# Sequence changes in an antibody Fv against a DUF4406 domain-containing protein

## The target site and the starting design

Arg83 is the most distinctive residue of this site: a long, positively charged side chain on the target, beside Trp82 and close to the lysines Lys86 and Lys89. The target is a DUF4406 domain-containing protein from an uncultured *Treponema* species, and the binder is an antibody Fv. Every structure and binding outcome described here is computed, not measured, so experiments could disagree.

Target sequence: MTEKGRKKRVYISGQITGLDEREYRAFFNKAEDVLRQFGYEPINPTALDETENTEHWSWHDYMKRDIKLLCGCDYIYLLPNWRNSKGAKFEYMIADMLQIPCLNLQDIQEATE

Starting Fv, heavy and light chains: VH: EVKLHQSGAELVNPGASVKISCKAPGYSLDMDNFEWVKQRPGHGLEWIGEIDTDFGFSNYNEKFKDKATFTADTSSNTAYMQLSSLTSDDSAVYYCAKLDEPYWGQGTTVTVSS VL: DIELTQSPSSMYASLGERVTITCKASQDILFELNWFQQKPGKSPKTLIYHASKRADGVPSRFSGSGSGQDYSLIISSLEFEDMGIYYCLQLVGPNITFGGGTKLELK

The two are predicted to dock like this:
Amino acid sequence: MTEKGRKKRVYISGQITGLDEREYRAFFNKAEDVLRQFGYEPINPTALDETENTEHWSWHDYMKRDIKLLCGCDYIYLLPNWRNSKGAKFEYMIADMLQIPCLNLQDIQEATE
Amino acid sequence: EVKLHQSGAELVNPGASVKISCKAPGYSLDMDNFEWVKQRPGHGLEWIGEIDTDFGFSNYNEKFKDKATFTADTSSNTAYMQLSSLTSDDSAVYYCAKLDEPYWGQGTTVTVSS
Amino acid sequence: DIELTQSPSSMYASLGERVTITCKASQDILFELNWFQQKPGKSPKTLIYHASKRADGVPSRFSGSGSGQDYSLIISSLEFEDMGIYYCLQLVGPNITFGGGTKLELK
Repeated sequence: MTEKGRKKRVYISGQITGLDEREYRAFFNKAEDVLRQFGYEPINPTALDETENTEHWSWHDYMKRDIKLLCGCDYIYLLPNWRNSKGAKFEYMIADMLQIPCLNLQDIQEATE
Repeated sequence: EVKLHQSGAELVNPGASVKISCKAPGYSLDMDNFEWVKQRPGHGLEWIGEIDTDFGFSNYNEKFKDKATFTADTSSNTAYMQLSSLTSDDSAVYYCAKLDEPYWGQGTTVTVSS
Repeated sequence: DIELTQSPSSMYASLGERVTITCKASQDILFELNWFQQKPGKSPKTLIYHASKRADGVPSRFSGSGSGQDYSLIISSLEFEDMGIYYCLQLVGPNITFGGGTKLELK
């Protein structure tokens, strides 16, 4: 398949700490659904917790895993609540430093013309 | 009542620098997400950037990355913005704000003379 | 950047009139929208944050509503001191952006 056939990978960044599981999953899963609808490959860190043994993970263990995921992505997508989250703010700083662009819905709509 | 107190007006020469302070009340423990805003007639409001001093997070509008530098002193509950290499385009009223509590400073007028 | 389009850009209204100002975002901003007022020669004062929460000391005649991309500021009964310029702002994008403002003048 041509490189046009490879989906762009988009890391979803937002608040987890301070929300209950139902709340943050709703935000992350909605973003995942929208990104898939527009032809992206979403990278949803909250989905990976279901497949990994994270029972004894510290905040730093999650951050290390999540930073690795971000580094493999073409874009970062910031959930509306991202400014409330240390983790999301660090992820945005890393993305900015590494020149991983922030994806917004206006750019998505224009790209799908 | 003003909840964020900014330093006074500045009259400065082109090419100089200026440092504006923004002090939060002493009982405020949230030094996160201090926003800086520029206002000029005919240009509306422009967001310069933000600082969260607890984690060293600074996020700058690209237009201001080479103009503004944010620092803070959590022991005095004070955020700072330094503007460098001043030109006449930098003459404006500058505000600090905490949009989550939500408060605005009284503004600091910077005038760059000829 | 997330664009905010305010309507109207200016208006005249009479004392006691109900005033509605709108702000349309270029994408879903999930209630992360504030309204503030700036009177001539004064600093901004926040009226509404998180789309509908009234800031401390703001009269009850001010209210906010909306969701998704469409938000409104409502003044239920206009008073003389309400003259000024009203702005919206959003807190979702990496850059905070402002609406163009709505100038409210009394007849």

Residues are numbered sequentially along each chain. In the starting model, heavy-chain Glu50 forms a salt bridge with target Arg83, and heavy-chain Asp52 forms one with target Lys89. Heavy-chain Phe55 and Phe57 cover the nonpolar surface around target Phe90 and Met93. The third light-chain loop, residues 91 to 96, runs along target Pro80, Trp82 and Arg83, largely through backbone hydrogen bonds. Each candidate below is compared with the best design so far.

## Light-chain Asp28→Glu

If light-chain Asp28→Glu were made, binding would probably be untouched. Asp28, in the first light-chain loop, only grazes target Lys30 and Leu105, whereas Glu28 forms a salt bridge with Lys30. Both side chains are acidic, and the extra contact may simply add little at the edge of the site. The starting design remains the reference.

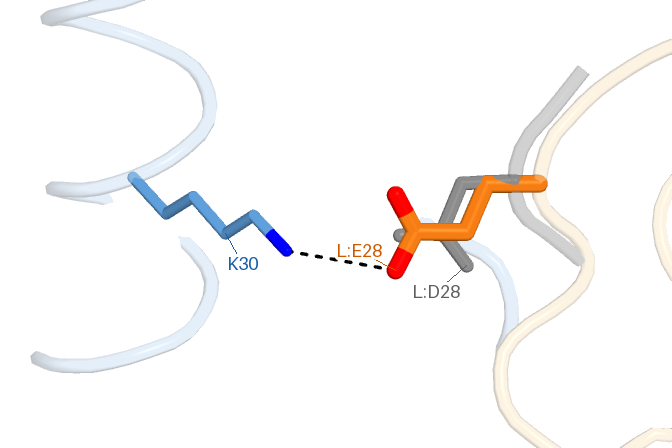
Light-chain Asp28→Glu beside target Lys30, with the old side chain in gray, the new one in orange and the target in blue. Here and below, any dashes link polar atoms that lie close in one sampled model; the text goes by what most predictions agree on, which may be fewer bonds.

## Light-chain Pro94→Val

Binding by the light-chain Pro94→Val variant is predicted to surpass that of the best design so far. Pro94 packs against target Leu78, Tyr92 and Cys102, and its backbone hydrogen-bonds to Arg83. Val94 keeps that hydrogen bond and the packing on Tyr92 and Cys102, but gives up Leu78. Heavy-chain Asn33 also loses a hydrogen bond to the Arg83 backbone. These contacts do not explain the gain. Val94 is carried forward.

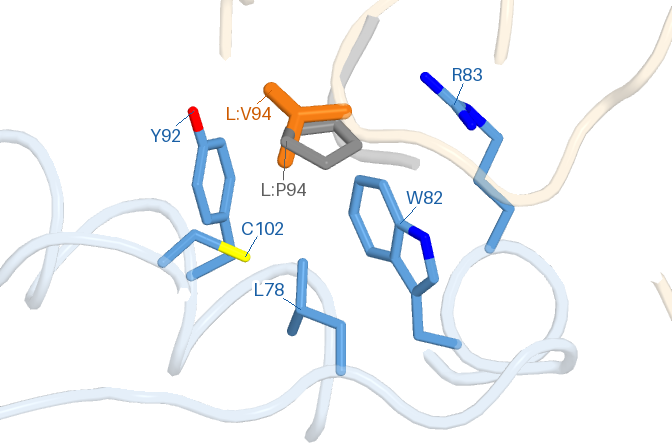
Light-chain Pro94→Val, drawn with target Leu78, Trp82, Arg83, Tyr92 and Cys102.

## Heavy-chain Asp32→Asn

After heavy-chain Asp32→Asn, the binder is expected to hold on to the target about as tightly as the best design so far does. Neither Asp32 nor Asn32, in the first heavy-chain loop, has a steady contact with the target, which plausibly explains why removing the charge matters little. Elsewhere, light-chain Asp28 gains a salt bridge with target Lys30 while heavy-chain Asn59 loses its packing on Tyr92. The mutation is not carried forward.

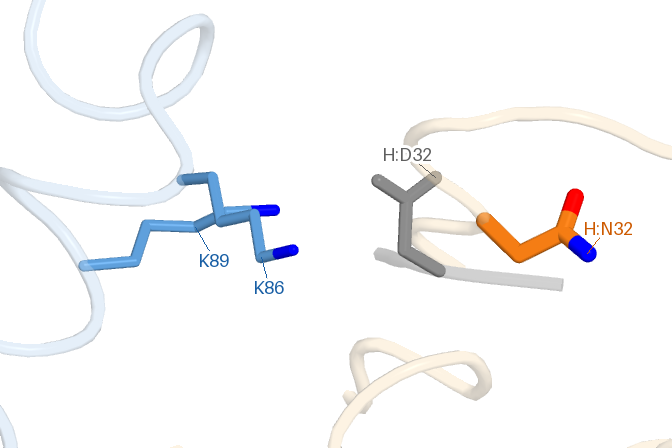
Heavy-chain Asp32→Asn, with target Lys86 and Lys89.

## Heavy-chain Asp52→Leu / light-chain Val94→Tyr

Heavy-chain Asp52→Leu/light-chain Val94→Tyr — predicted call: worse. Asp52 has a salt bridge with target Lys89; Leu52 can only pack against that lysine. Tyr94 keeps the backbone hydrogen bond to Arg83 and the packing on Tyr92, but not the contact with Cys102. The lost charge pairing may contribute, though the pair does not show which mutation is responsible. Neither is kept.

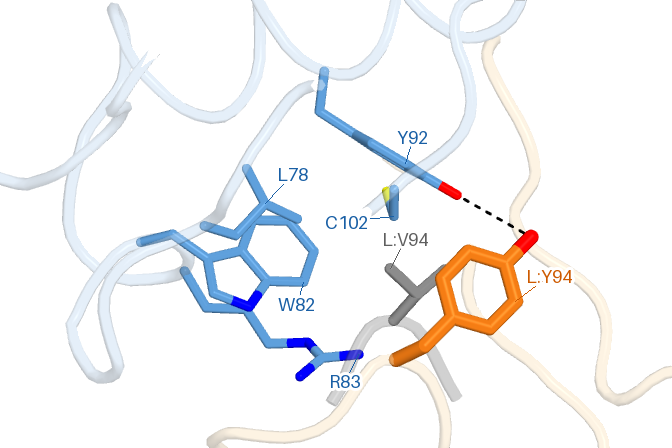
Light-chain Val94→Tyr, with target Leu78, Trp82, Arg83, Tyr92 and Cys102.

## Light-chain Ile96→Arg

The next candidate carries light-chain Ile96→Arg, and it is predicted to underperform the best design so far by a wide margin. Ile96, at the end of the third light-chain loop, packs against target Arg83. With Arg96 the modelled placement is too uncertain for its contacts to be read. A likely reason is that a second positive charge is unwelcome next to Arg83. Ile96 stays.

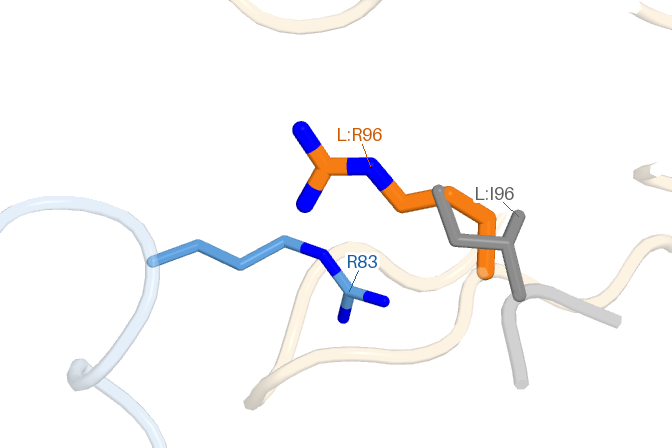
Light-chain Ile96→Arg laid onto the earlier design's pose, with target Arg83.

## Light-chain Leu91→Thr / Val92→Ala

Adding light-chain Leu91→Thr/Val92→Ala to the binder should make binding much tighter. Both positions keep their main contacts: residue 91 hydrogen-bonds to Arg83 through its backbone, and residue 92 packs on Pro80 and hydrogen-bonds to Trp82 through its backbone. Light-chain Glu32 now packs on target Pro80 and Asn81, while heavy-chain Asn59 loses its packing on Tyr92. The smaller side chains may let the loop settle better, but the two effects cannot be separated. Both mutations are carried forward.

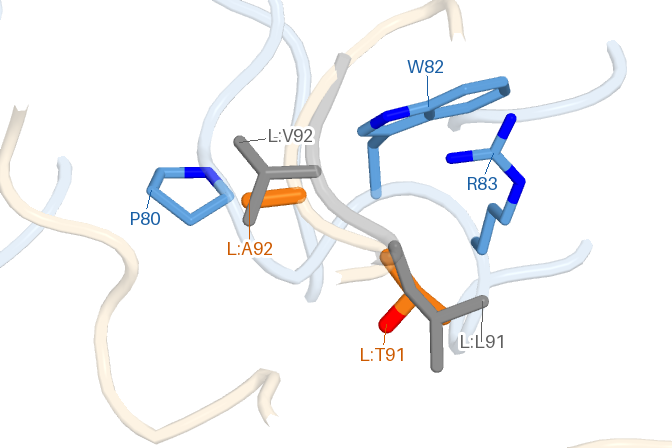
Light-chain Leu91→Thr and Val92→Ala, with target Pro80, Trp82 and Arg83.

## Light-chain Leu30→Val / Gly93→Leu

If light-chain Leu30→Val/Gly93→Leu were made, binding would probably be compromised. Val30 still packs on target Phe27 and Pro80, as Leu30 does. Leu93 retains the glycine's backbone hydrogen bond to Arg83 and adds packing on Asn104. The listed contacts therefore do not account for the loss, and neither mutation can be singled out. The best design so far is unchanged.

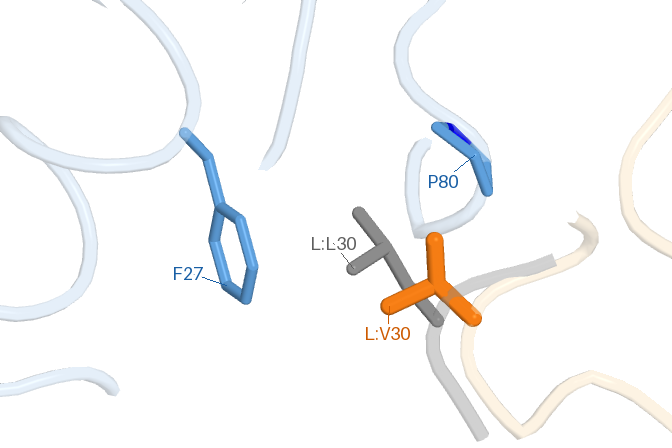
Light-chain Leu30→Val, with target Phe27 and Pro80.

## Light-chain Asp28→Glu / Gly93→Ile

Binding by the light-chain Asp28→Glu/Gly93→Ile variant is predicted to trail far behind that of the best design so far. Asp28 now has a salt bridge with target Lys30, and Gly93 a backbone hydrogen bond to Arg83; in the variant, neither position is placed reliably enough to assign contacts. Since Asp28→Glu alone makes no predicted difference in the starting design, suspicion falls on the bulk of Ile93, without proof. Neither mutation is kept.

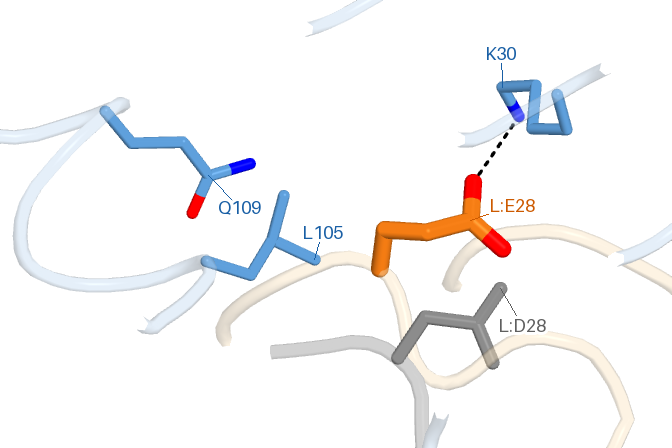
Light-chain Asp28→Glu, with target Lys30, Leu105 and Gln109.

## Light-chain Gly93→Asp / Asn95→Gly

After light-chain Gly93→Asp/Asn95→Gly, the binder is expected to hold on to the target more loosely than the best design so far does. Asp93 keeps the backbone hydrogen bond to Arg83, and residue 95 only skims Arg83 in either form. The contacts leave the loss unexplained, and the mutations are not separated. Both are dropped.

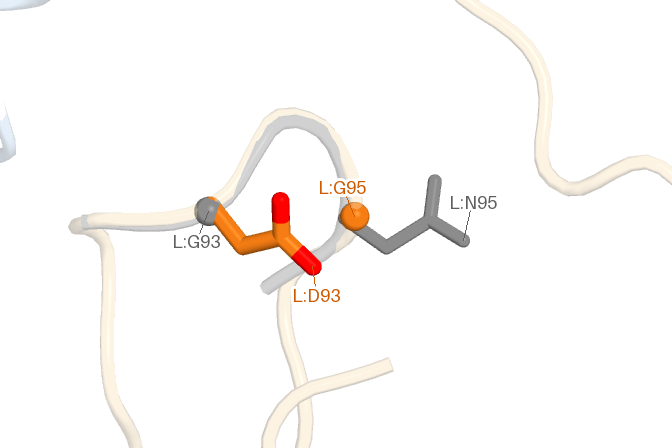
Light-chain Gly93→Asp and Asn95→Gly, with no target residue close enough to be drawn.

## Heavy-chain Asp52→Leu / Phe55→Ile

Heavy-chain Asp52→Leu/Phe55→Ile — predicted call: better. Asp52 gives up its salt bridge with target Lys89, and Leu52 packs on that lysine instead. Phe55 packs on Lys86 and Phe90; Ile55 keeps both and adds Lys89 and Met93. Heavy-chain Asp54 gains a salt bridge with Lys89, and Asn33 a hydrogen bond to the Arg83 backbone. Asp54 may thus replace the charge lost at position 52, although credit cannot be divided within the pair. Both mutations are carried forward.

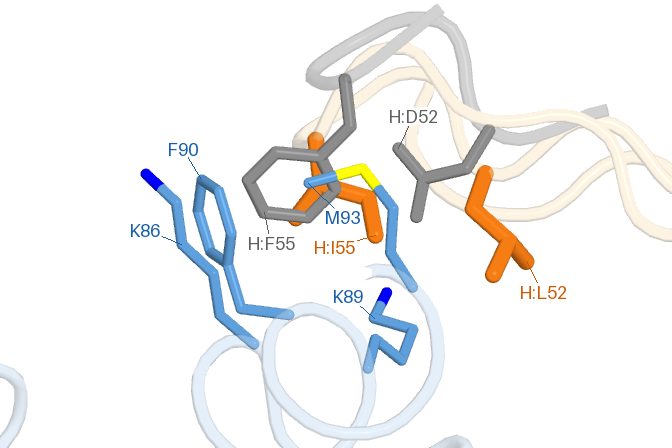
Heavy-chain Asp52→Leu and Phe55→Ile, with target Lys86, Lys89, Phe90 and Met93.

## Light-chain Ile29→Val

The candidate with light-chain Ile29→Val is predicted to match the best design so far in binding the target. Isoleucine and valine are similar nonpolar side chains, and at position 29 each makes only marginal contact with target Pro80, so little seems to be at stake. Ile29 is retained.

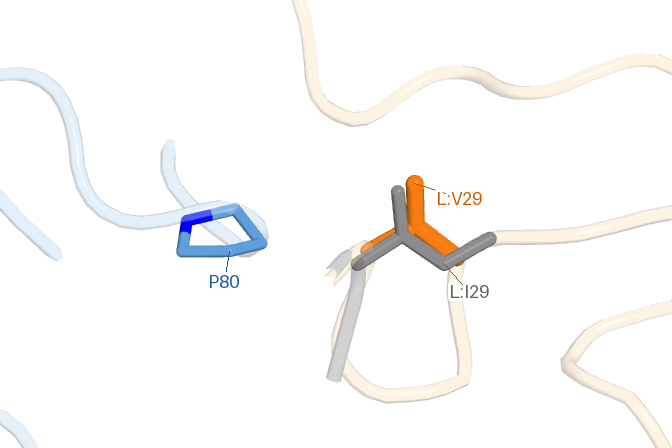
Light-chain Ile29→Val, with target Pro80.

## Light-chain Gly93→Pro

Adding light-chain Gly93→Pro to the binder should make binding weaker. Gly93 loses its backbone hydrogen bond to Arg83, while Pro93 packs on target Leu78, Leu79, Pro80 and Trp82. The backbone of light-chain Ala92 switches its hydrogen bond from Trp82 to Arg83. Proline's rigidity probably disturbs the loop more than the new packing repays. This mutation stands alone, so the predicted loss belongs to it. Gly93 stays.

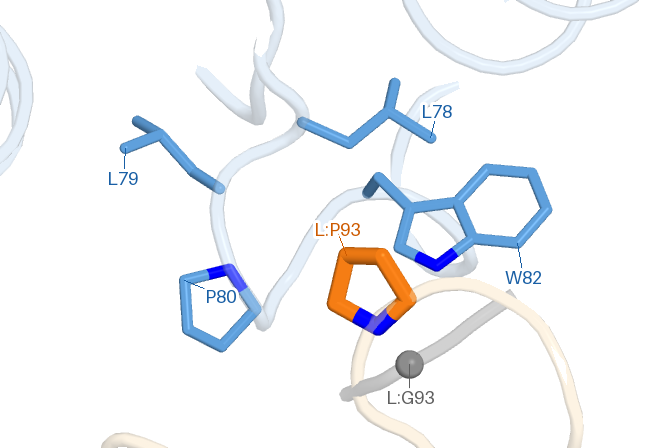
Light-chain Gly93→Pro, with target Leu78, Leu79, Pro80 and Trp82.

## Heavy-chain Asp32→Asn in the current design

If heavy-chain Asp32→Asn were made in this newer background, binding would probably be untouched. Asp32 now comes only marginally near target Lys89, and Asn32 has no steady contact. As in the earlier background, the position seems too peripheral for its charge to matter. Asp32 is retained.

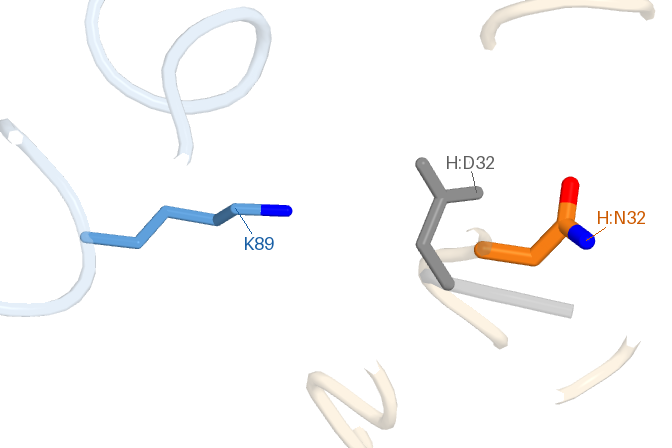
Heavy-chain Asp32→Asn, with target Lys89.

## Heavy-chain Phe57→Val / light-chain Ala92→Ile

Binding by the heavy-chain Phe57→Val/light-chain Ala92→Ile variant is predicted to trail far behind that of the best design so far. Phe57 packs on target Tyr92, Met93 and Asp96; Val57 reaches only Met93. Ile92 keeps Ala92's packing on Pro80 and backbone hydrogen bond to Trp82. Heavy-chain Asn59 also loses its hydrogen bond to Tyr92, and light-chain Asp28 its salt bridge with Lys30. The smaller, non-aromatic Val57 is a plausible contributor, but Ile92 cannot be excluded. Neither is kept.

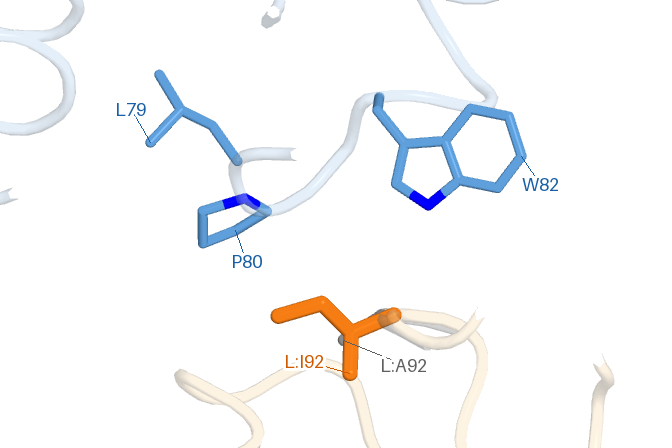
Light-chain Ala92→Ile, with target Leu79, Pro80 and Trp82.

## Heavy-chain Asp54→Gln / light-chain Gly93→Asp

After heavy-chain Asp54→Gln/light-chain Gly93→Asp, the binder is expected to hold on to the target more loosely than the best design so far does. Gln54 replaces Asp54's salt bridge to Lys89 with a hydrogen bond and packs on Lys86. Asp93 keeps the backbone hydrogen bond to Arg83. Heavy-chain Glu50 loses its packing on Arg83, and Ile55 its packing on Lys86. Losing a negative charge beside Lys89 may matter, but the pair leaves this open. Neither mutation is carried forward.

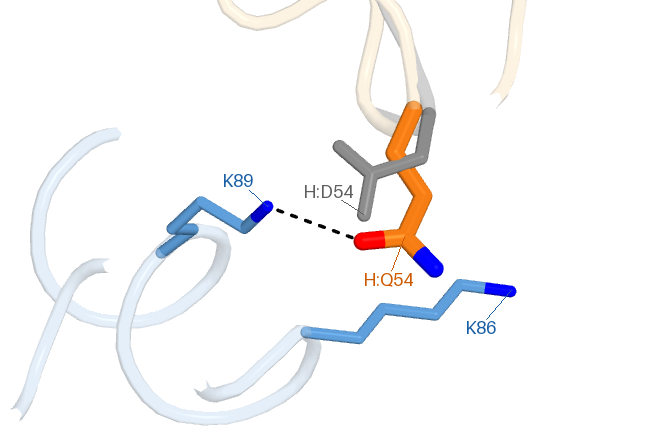
Heavy-chain Asp54→Gln, with target Lys86 and Lys89.

## The final design

The overall best design carries heavy-chain Asp52→Leu and Phe55→Ile with light-chain Leu91→Thr, Val92→Ala and Pro94→Val. It is predicted to bind far better than the starting Fv.

Final Fv, heavy and light chains: VH: EVKLHQSGAELVNPGASVKISCKAPGYSLDMDNFEWVKQRPGHGLEWIGEILTDIGFSNYNEKFKDKATFTADTSSNTAYMQLSSLTSDDSAVYYCAKLDEPYWGQGTTVTVSS VL: DIELTQSPSSMYASLGERVTITCKASQDILFELNWFQQKPGKSPKTLIYHASKRADGVPSRFSGSGSGQDYSLIISSLEFEDMGIYYCLQTAGVNITFGGGTKLELK

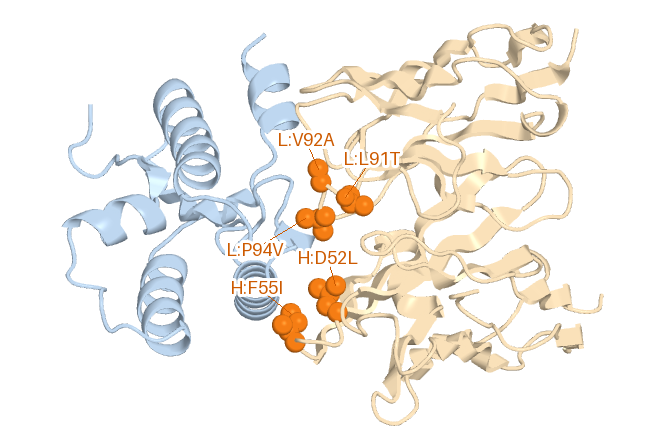
The whole final complex, with the target in pale blue, the binder in pale orange and the side chains that differ from the start as orange spheres.

## What this target wants from a binder

The predictions favor negative charge facing the target's basic patch. Heavy-chain Glu50 pairs with Arg83, though it is never varied, and Asp54 pairs with Lys89; glutamine at position 54 accompanies a loss, but only alongside a change at light-chain Gly93. Position 52 tolerates leucine in one pairing and not in another, so its value appears to depend on its surroundings.

Over target Phe90 and Met93, the predictions favor nonpolar side chains: isoleucine at heavy-chain position 55, credited only jointly with Leu52, and probably an aromatic one at position 57.

In the third light-chain loop, small residues at positions 91 and 92 are favored as a pair, and valine is favored over proline at position 94. Position 93 is best left as glycine: every candidate that replaces it is predicted to be worse, although only proline is tested alone. Position 96 needs a nonpolar side chain, and arginine there is to be avoided beside Arg83. Heavy-chain Asp32 and light-chain Ile29 tolerate the conservative changes tried, as does light-chain Asp28 in the starting design, so these positions offer little predicted leverage.